Student: The target is the YHS domain-containing protein from a Verrucomicrobiales bacterium.

Target sequence: MAQEQKLCPLMIEDEVDPEEFVEYKGKKIYMCCGSCVKKFKKDPDYYVKLTSNLLPQIEKSLLNKKVKLIEQKFCMVYEDRVVSPKSYVHEHNGKKYYFWSSTAIRRFKAKPDFYIERAKKNSNVKKLALKK

Starting minibinder: GRRERERLFERYLEEFERLVREARRSRDLAAARDRLRRFLRIVSKYDGESFSQLVERIEEAISILRDMIEAREARQ

The two are predicted to dock like this:
């Protein structure tokens, strides 16, 4: 129903696995796999705030008001995967870009202008921006 | 033990390589991506450096397939 979480908040195109979850302020937040569970635990307040539109079980009052969202919402290379300030980072021409993994950084470094131009058209950003 | 864990990792590495070969030959990129997603769920239950590196390779393969699917759809 509209009150159930359907998608992983870290890999937002993937359906949740009911066996993969983390407890957050008395609620279960589901992931698609163990890899996402591990990443979520590195920055839980940030990920919940960034993806609250995907988490119907998380009321606005549970969000950490001190968390500030960075401009970049998704990995520059893996565009369906969210990033946080604690994600992998690489500077290019004086600007910080955020990545899901070191492998993603390697791919970015091979053709940085391509990924920068592609990221401007990332349609998944709209799925996270609502009702903040 | 250590030997059992090494055998398991080698089986998963072989399965990964098989899935990648199948994906390269597949007309159904979405199905190939879904098979790799299911495999990711299996492998990501394990800890350790070798399994973590394999997870990263699986995640990369999934992303490549996603990009190929989007490129095909954009040409319509």
């Amino acid at each position: 129903m509209a009150q159930e979480q359907k998608l992983c908040p870290l890999m937002i195109e993937d359906e949740v696995d009911p066996e993969e979850f983390v407890e957050y302020k008395g609620k279960k937040i589901y992931m698609c796999c163990g890899s996402c569970v591990k990443k979520f635990k590195k920055d839980p307040d940030y990920y919940v705030k960034l993806t609250s539109n995907l988490l119907p079980q998380i009321e606005k009052s549970l969000l950490n008001k001190k968390v500030k969202l960075i401009e970049q919402k998704f990995c520059m290379v893996y565009e369906d995967r969210v990033v946080s300030p604690k994600s992998y980072v690489h500077e290019h021409n004086g600007k910080k870009y955020y990545f899901w993994s070191s492998t993603a950084i390697r791919r970015f470094k091979a053709k940085p202008d391509f990924y920068i131009e592609r990221a401007k058209k990332n349609s998944n950003v709209k799925k996270l921006a609502l009702k903040k | 033990g250590r030997r059992e864990r090494e055998r398991l990792f080698e089986r998963y590495l072989e399965e990964f390589e098989r899935l990648v070969r199948e994906a390269r030959r597949s007309r159904d990129l979405a199905a190939a991506r879904d098979r790799l997603r299911r495999f990711l769920r299996i492998v990501s239950k394990y800890d350790g450096e070798s399994f973590s590196q394999l997870v990263e390779r699986i995640e990369e393969a999934i992303s490549i397939l996603r990009d190929m699917i989007e490129a095909r759809e954009a040409r319509q």

Tutor: All structures and effects here are computed predictions, judged at the binding interface rather than measured.

Student: What do the binder mutations p.Arg41Phe and p.Glu59Leu do?

Tutor: They give a far poorer predicted binder than the start. Originally, Arg41 in helix 2 hydrogen-bonds to the backbone of target Cys32. Glu59 in helix 3 lies against target Met11, hydrogen-bonds to Ser35 and Trp100, and forms a salt bridge with Arg81. Hydrophobic side chains cannot make those polar bonds, which may be why no reliable binding pose emerges.

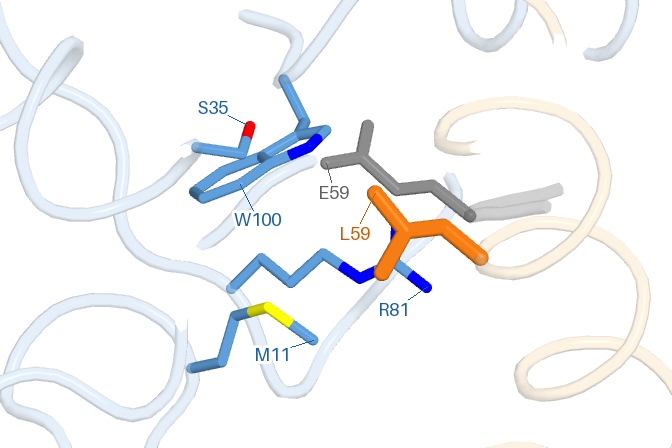
Close-up of p.Glu59Leu with target Met11, Ser35, Arg81 and Trp100, showing the old side chain in gray, the new in orange and target residues in blue. The close-ups each come from a single predicted structure, whose polar contacts are dashed; some don't hold up in repeat predictions, and the text doesn't count them.

Student: What about p.Lys45Met with p.Glu59Asn?

Tutor: The predicted effect is strongly negative, and the binder's placement becomes uncertain. Methionine cannot keep Lys45's salt bridge to target Glu20. Asparagine is polar, but neutral and shorter than glutamate, so it may fall short of Glu59's partners.

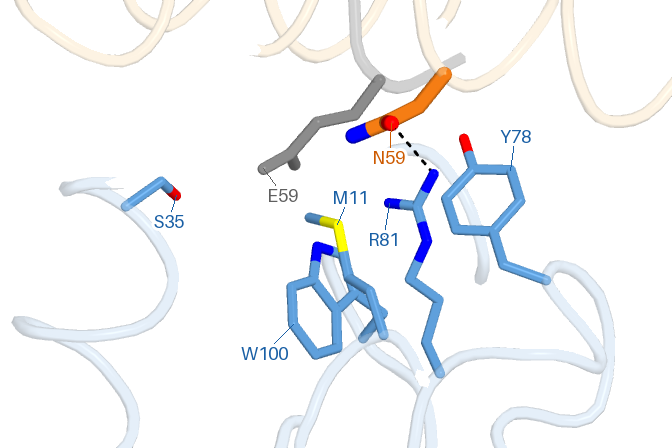
The mutation p.Glu59Asn with target Met11, Ser35, Tyr78, Arg81 and Trp100.

Student: And p.Ser44Ala with p.Lys45Arg?

Tutor: This pair is predicted to weaken binding greatly. In the starting design, Ser44 rests against target Gly34 while Lys45 pairs with target Glu20. One mutation removes a hydroxyl and the other enlarges a positive group, but without a trustworthy pose, it is unclear which matters.

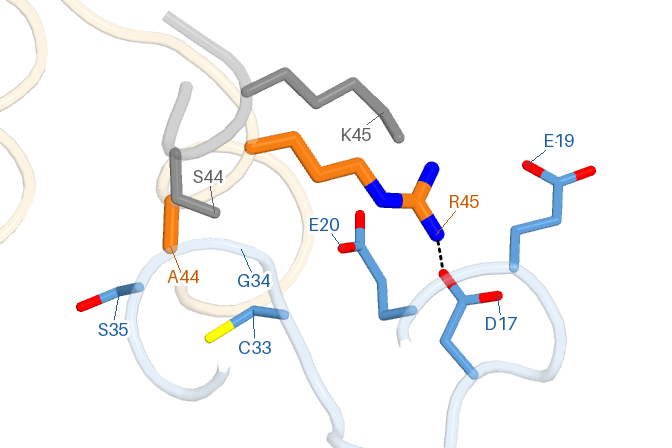
The mutations p.Ser44Ala and p.Lys45Arg with target Glu19, Glu20, Gly34 and Ser35.

Student: How do p.Gln53Arg and p.Val55Thr fare?

Tutor: The design is a much poorer predicted binder than the start, with no dependable pose. Gln53 has no lasting target contact and Val55 only grazes target Ser35, so the contacts do not explain the loss.

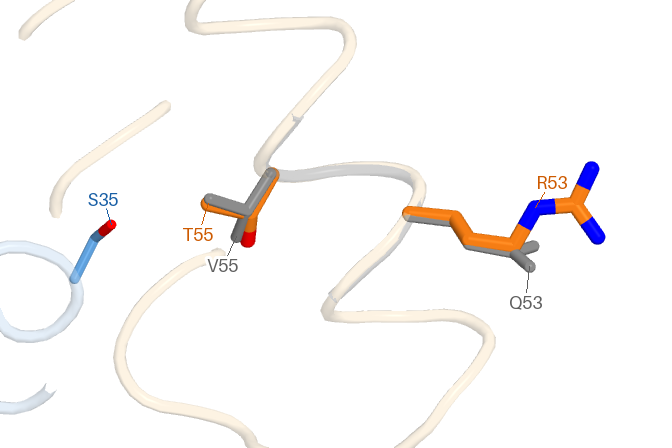
The mutations p.Val55Thr and p.Gln53Arg, laid onto the earlier design's pose, with target Ser35.

Student: What happens with p.Arg37Phe and p.Glu59Ala?

Tutor: Binding is predicted to weaken sharply. Phenylalanine cannot reproduce Arg37's salt bridge to target Asp14, and alanine removes the carboxylate that engages target Ser35, Arg81 and Trp100. Either loss could contribute, and the new arrangement is too uncertain to read.

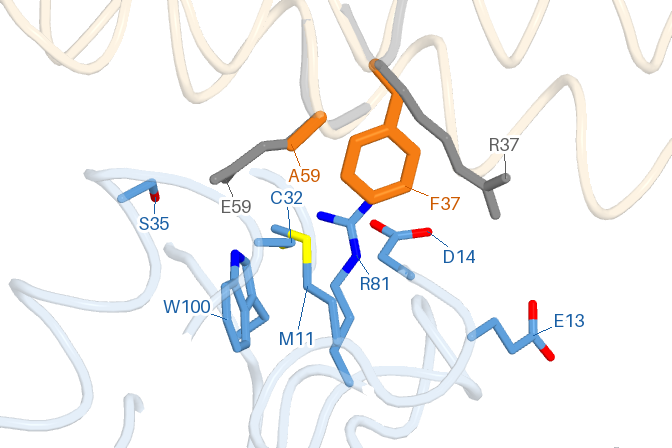
The mutations p.Glu59Ala and p.Arg37Phe, laid onto the earlier design's pose, with target Asp14, Ser35, Arg81 and Trp100.

Student: And p.Glu56Lys with p.Glu59Arg?

Tutor: The predicted effect is again heavily negative, leaving the start as the running best. There, Glu56 hydrogen-bonds to target Thr103. Both mutations reverse a charge, and Arg59 might repel target Arg81, although there is no credible pose to check this against.

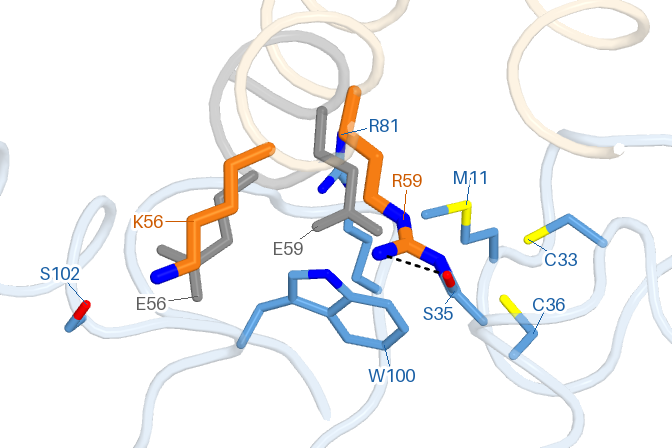
The mutations p.Glu59Arg and p.Glu56Lys with target Ser35, Arg81, Trp100 and Ser102.

Student: What do p.Ser26Ala and p.Glu70Leu do?

Tutor: They make a better predicted binder, and both carry forward into the new running best. Glu70 in helix 3 sits near target Glu13 and Glu79, which share its negative charge. Leucine makes no lasting contact, so relief of repulsion is a plausible reason. Binder position 26, in a loop, has no steady partner before or after, but the pair does not separate the two contributions.

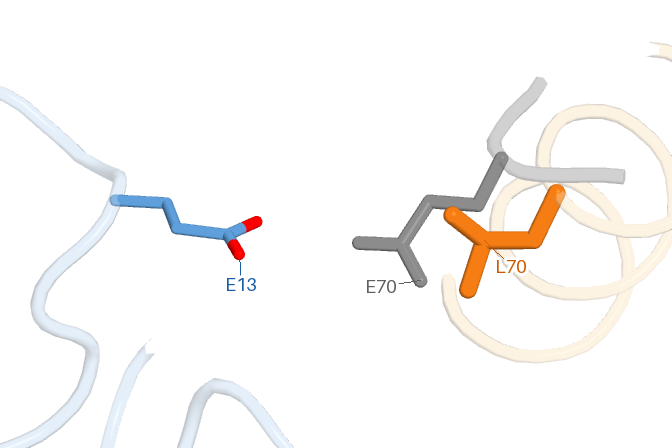
The mutation p.Glu70Leu with target Glu13.

Student: On that background, what does p.Arg37Ile do?

Tutor: Predicted binding is about unchanged, and the mutation is not kept. Isoleucine loses the salt bridge to target Asp14 and only brushes that residue. Binder Arg33 picks up a bridge to Asp14, and Glu56 regains a hydrogen bond to target Thr103, which may compensate.

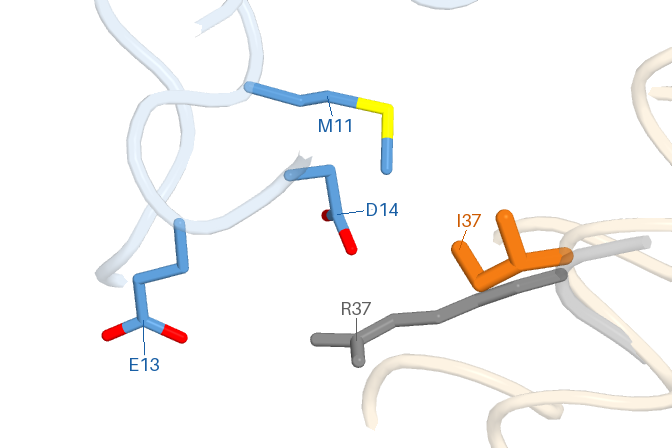
The mutation p.Arg37Ile with target Met11, Glu13 and Asp14.

Student: How about p.Glu60Tyr with p.Ile62Ser?

Tutor: That is a far poorer predicted binder than the running best. Glu60 touches target Thr103, and tyrosine reaches Arg107 as well. However, Ser62 loses isoleucine's faint contact with target Arg81, and binder Tyr46 loses its backbone hydrogen bond to target Lys38. Replacing a hydrophobic isoleucine might also disturb the binder's own packing, but the contacts leave the cause open.

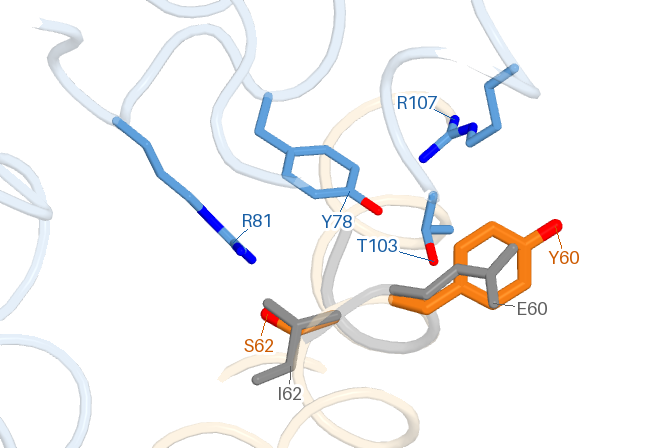
The mutations p.Glu60Tyr and p.Ile62Ser with target Tyr78, Arg81, Thr103 and Arg107.

Student: And p.Glu60Asp alone?

Tutor: It is predicted to strengthen binding and joins the running best. Where glutamate only rests against target Thr103, aspartate also hydrogen-bonds to Tyr78 and forms a salt bridge with Arg107. The charge is the same, so the shorter side chain seems to position it better. Elsewhere, binder Ser44 and Glu56 gain hydrogen bonds to the target's Gly34 backbone and Thr103, respectively.

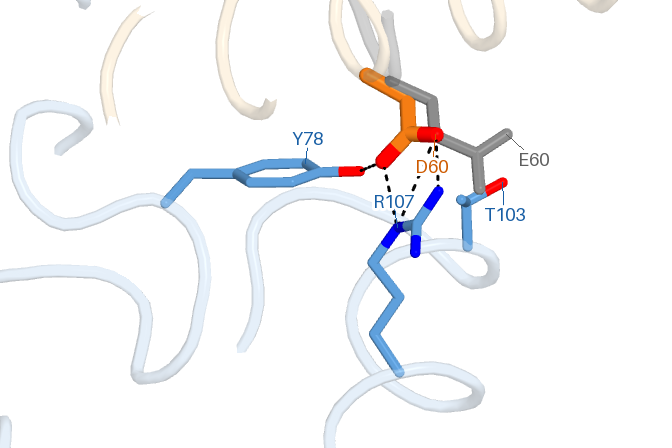
The mutation p.Glu60Asp with target Tyr78, Thr103 and Arg107.

Student: What comes of p.Asp34Glu and p.Arg38Glu?

Tutor: The predicted effect is roughly neutral, so neither is kept. These helix 2 positions have no steady target contact in either form, which may explain why even a charge reversal is tolerated. Binder Arg33 gains a salt bridge to target Asp14 without evident benefit.

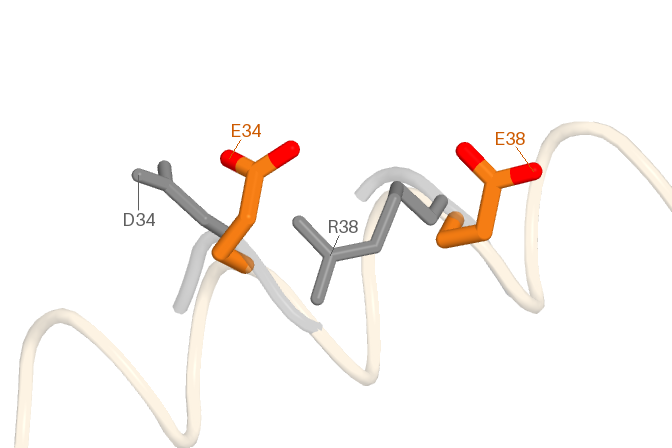
The binder mutations p.Asp34Glu and p.Arg38Glu, with no target residue near enough to draw.

Student: What about p.Glu59Gln with p.Ser63Gln?

Tutor: Together they are predicted to weaken binding. Gln59 keeps the hydrogen bonds to target Ser35, Trp100 and Arg81, but loses the charge and the packing against Met11 and Trp100. Gln63 still touches target Tyr78 and adds contacts with Asp80 and Arg81, while binder Ser44 loses its bond to target Gly34. The losses apparently outweigh the additions.

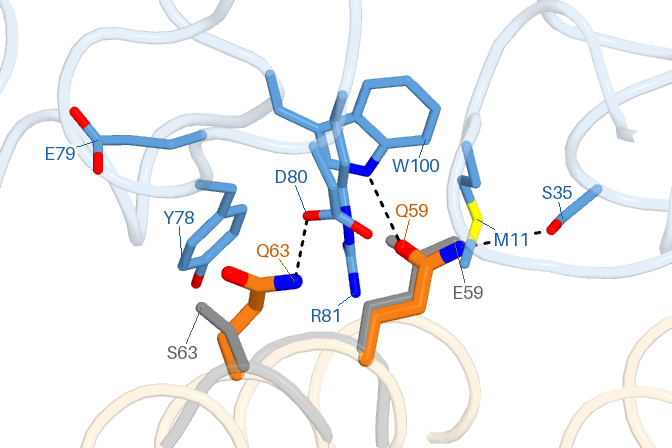
The mutations p.Glu59Gln and p.Ser63Gln with target Met11, Ser35, Tyr78, Asp80, Arg81 and Trp100.

Student: And p.Glu56Gln with p.Asp60Tyr?

Tutor: This design is a much poorer predicted binder and cannot be placed reliably. Tyrosine removes the compact acid that engages target Tyr78 and Arg107, while glutamine neutralizes the residue beside target Ser101 and Thr103. Both designs containing Tyr60 fare badly, though each carries another mutation.

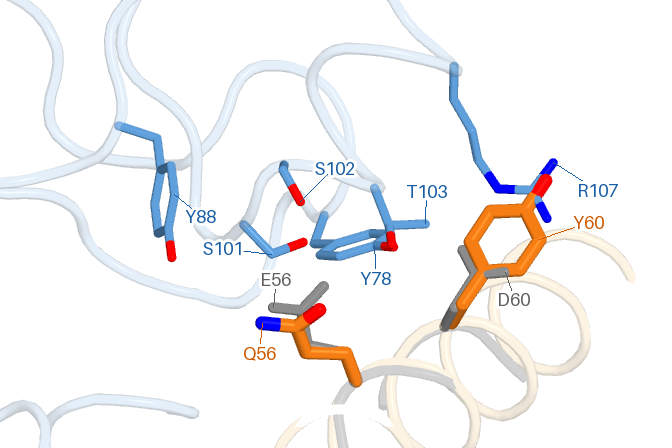
The mutations p.Glu56Gln and p.Asp60Tyr, laid onto the earlier design's pose, with target Tyr78, Ser101, Thr103 and Arg107.

Student: How do p.Glu56Arg and p.Glu59His compare with the running best?

Tutor: Their predicted effect is negative. His59 retains much of glutamate's network but lacks the hydrogen bond to target Trp100. Arg56 only skims target Ser101 and Thr103, losing the hydrogen bond to the latter, and binder Ser44's bond to target Gly34 also disappears. Any of these could contribute.

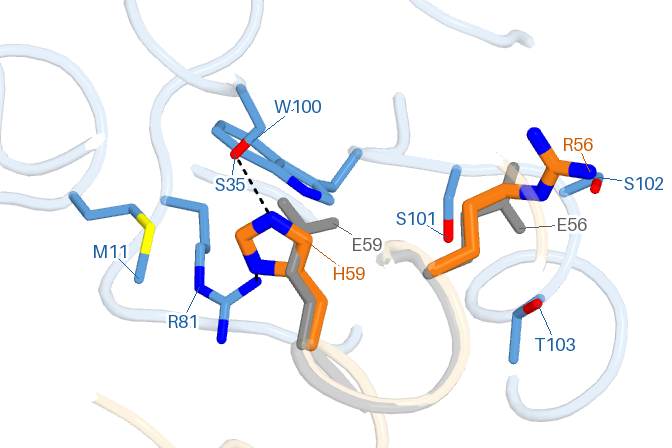
The mutations p.Glu59His and p.Glu56Arg with target Ser35, Arg81, Trp100, Ser101 and Thr103.

Student: What do p.Arg41Phe and p.Asp67Asn do?

Tutor: They are predicted to weaken binding severely, leaving no convincing pose. In the running best, Arg41 lightly touches target Asp17, Cys32 and Cys33, and Asp67 forms a salt bridge with target Arg118. Losing that bridge may matter, as may placing an aromatic ring near Asp17.

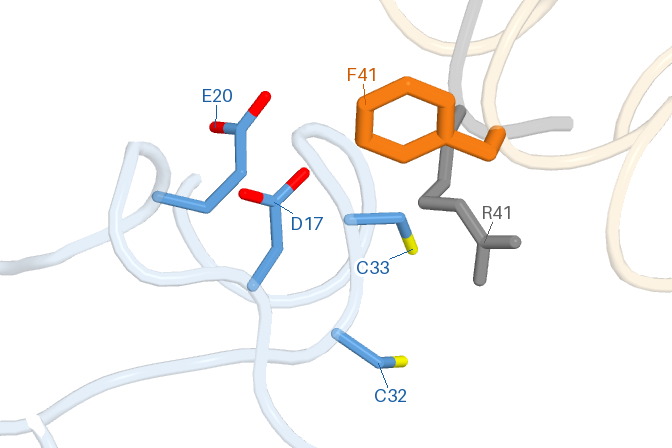
The mutation p.Arg41Phe with target Asp17, Glu20, Cys32 and Cys33.

Student: And p.Asp47Glu?

Tutor: Predicted binding stays about level, so Asp47 remains. This loop residue forms a salt bridge with target Lys38, whereas the longer glutamate hardly makes contact. That suggests the bridge contributes little.

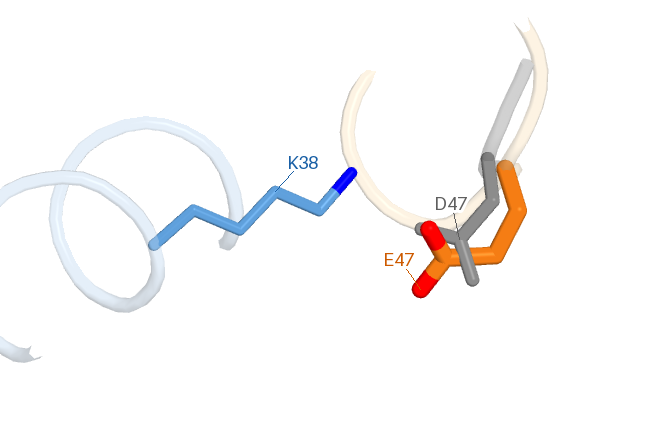
The mutation p.Asp47Glu with target Lys38.

Student: Which design is best overall?

Tutor: The one carrying p.Ser26Ala, p.Glu60Asp and p.Glu70Leu. It is a far better predicted binder than the start, with a confidently modelled interface.

Its sequence: GRRERERLFERYLEEFERLVREARRARDLAAARDRLRRFLRIVSKYDGESFSQLVERIEDAISILRDMILAREARQ

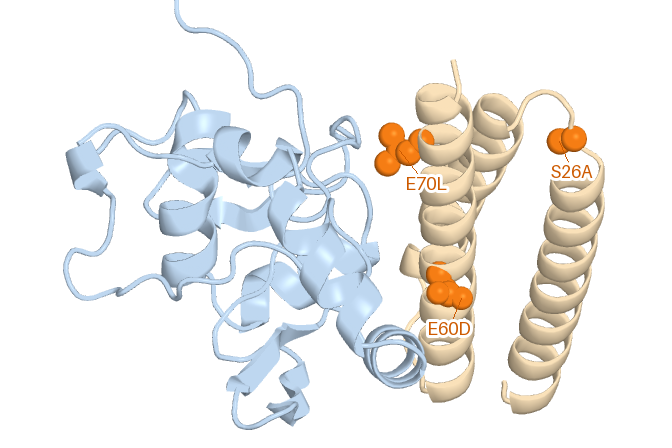
The whole final complex, with the target pale blue, the binder pale orange and side chains that differ from the start as orange spheres.

Student: So what does this target want from a binder?

Tutor: The predictions favor well-placed acids on helix 3. The clearest case is the short Asp60, facing target Tyr78 and Arg107. Glu59 engages target Met11, Ser35, Arg81 and Trp100, Glu56 bonds to target Thr103, and Asp67 pairs with target Arg118. Every design replacing one of those three fares worse, though always with a second mutation.

On helix 2, the favored design sets hydrophobic Leu40 against target Met11 and Cys33, small polar Ser44 against target Gly34, and positive Lys45 by target Glu19 and Glu20. Binder positions 34, 37, 38 and 47 tolerate the changes tried.

The predictions argue against neutralizing or reversing the central acids, and probably against a bulky ring at binder position 60. Near target Glu13 and Glu79, they appear to favor an uncharged residue at binder position 70 over another acid.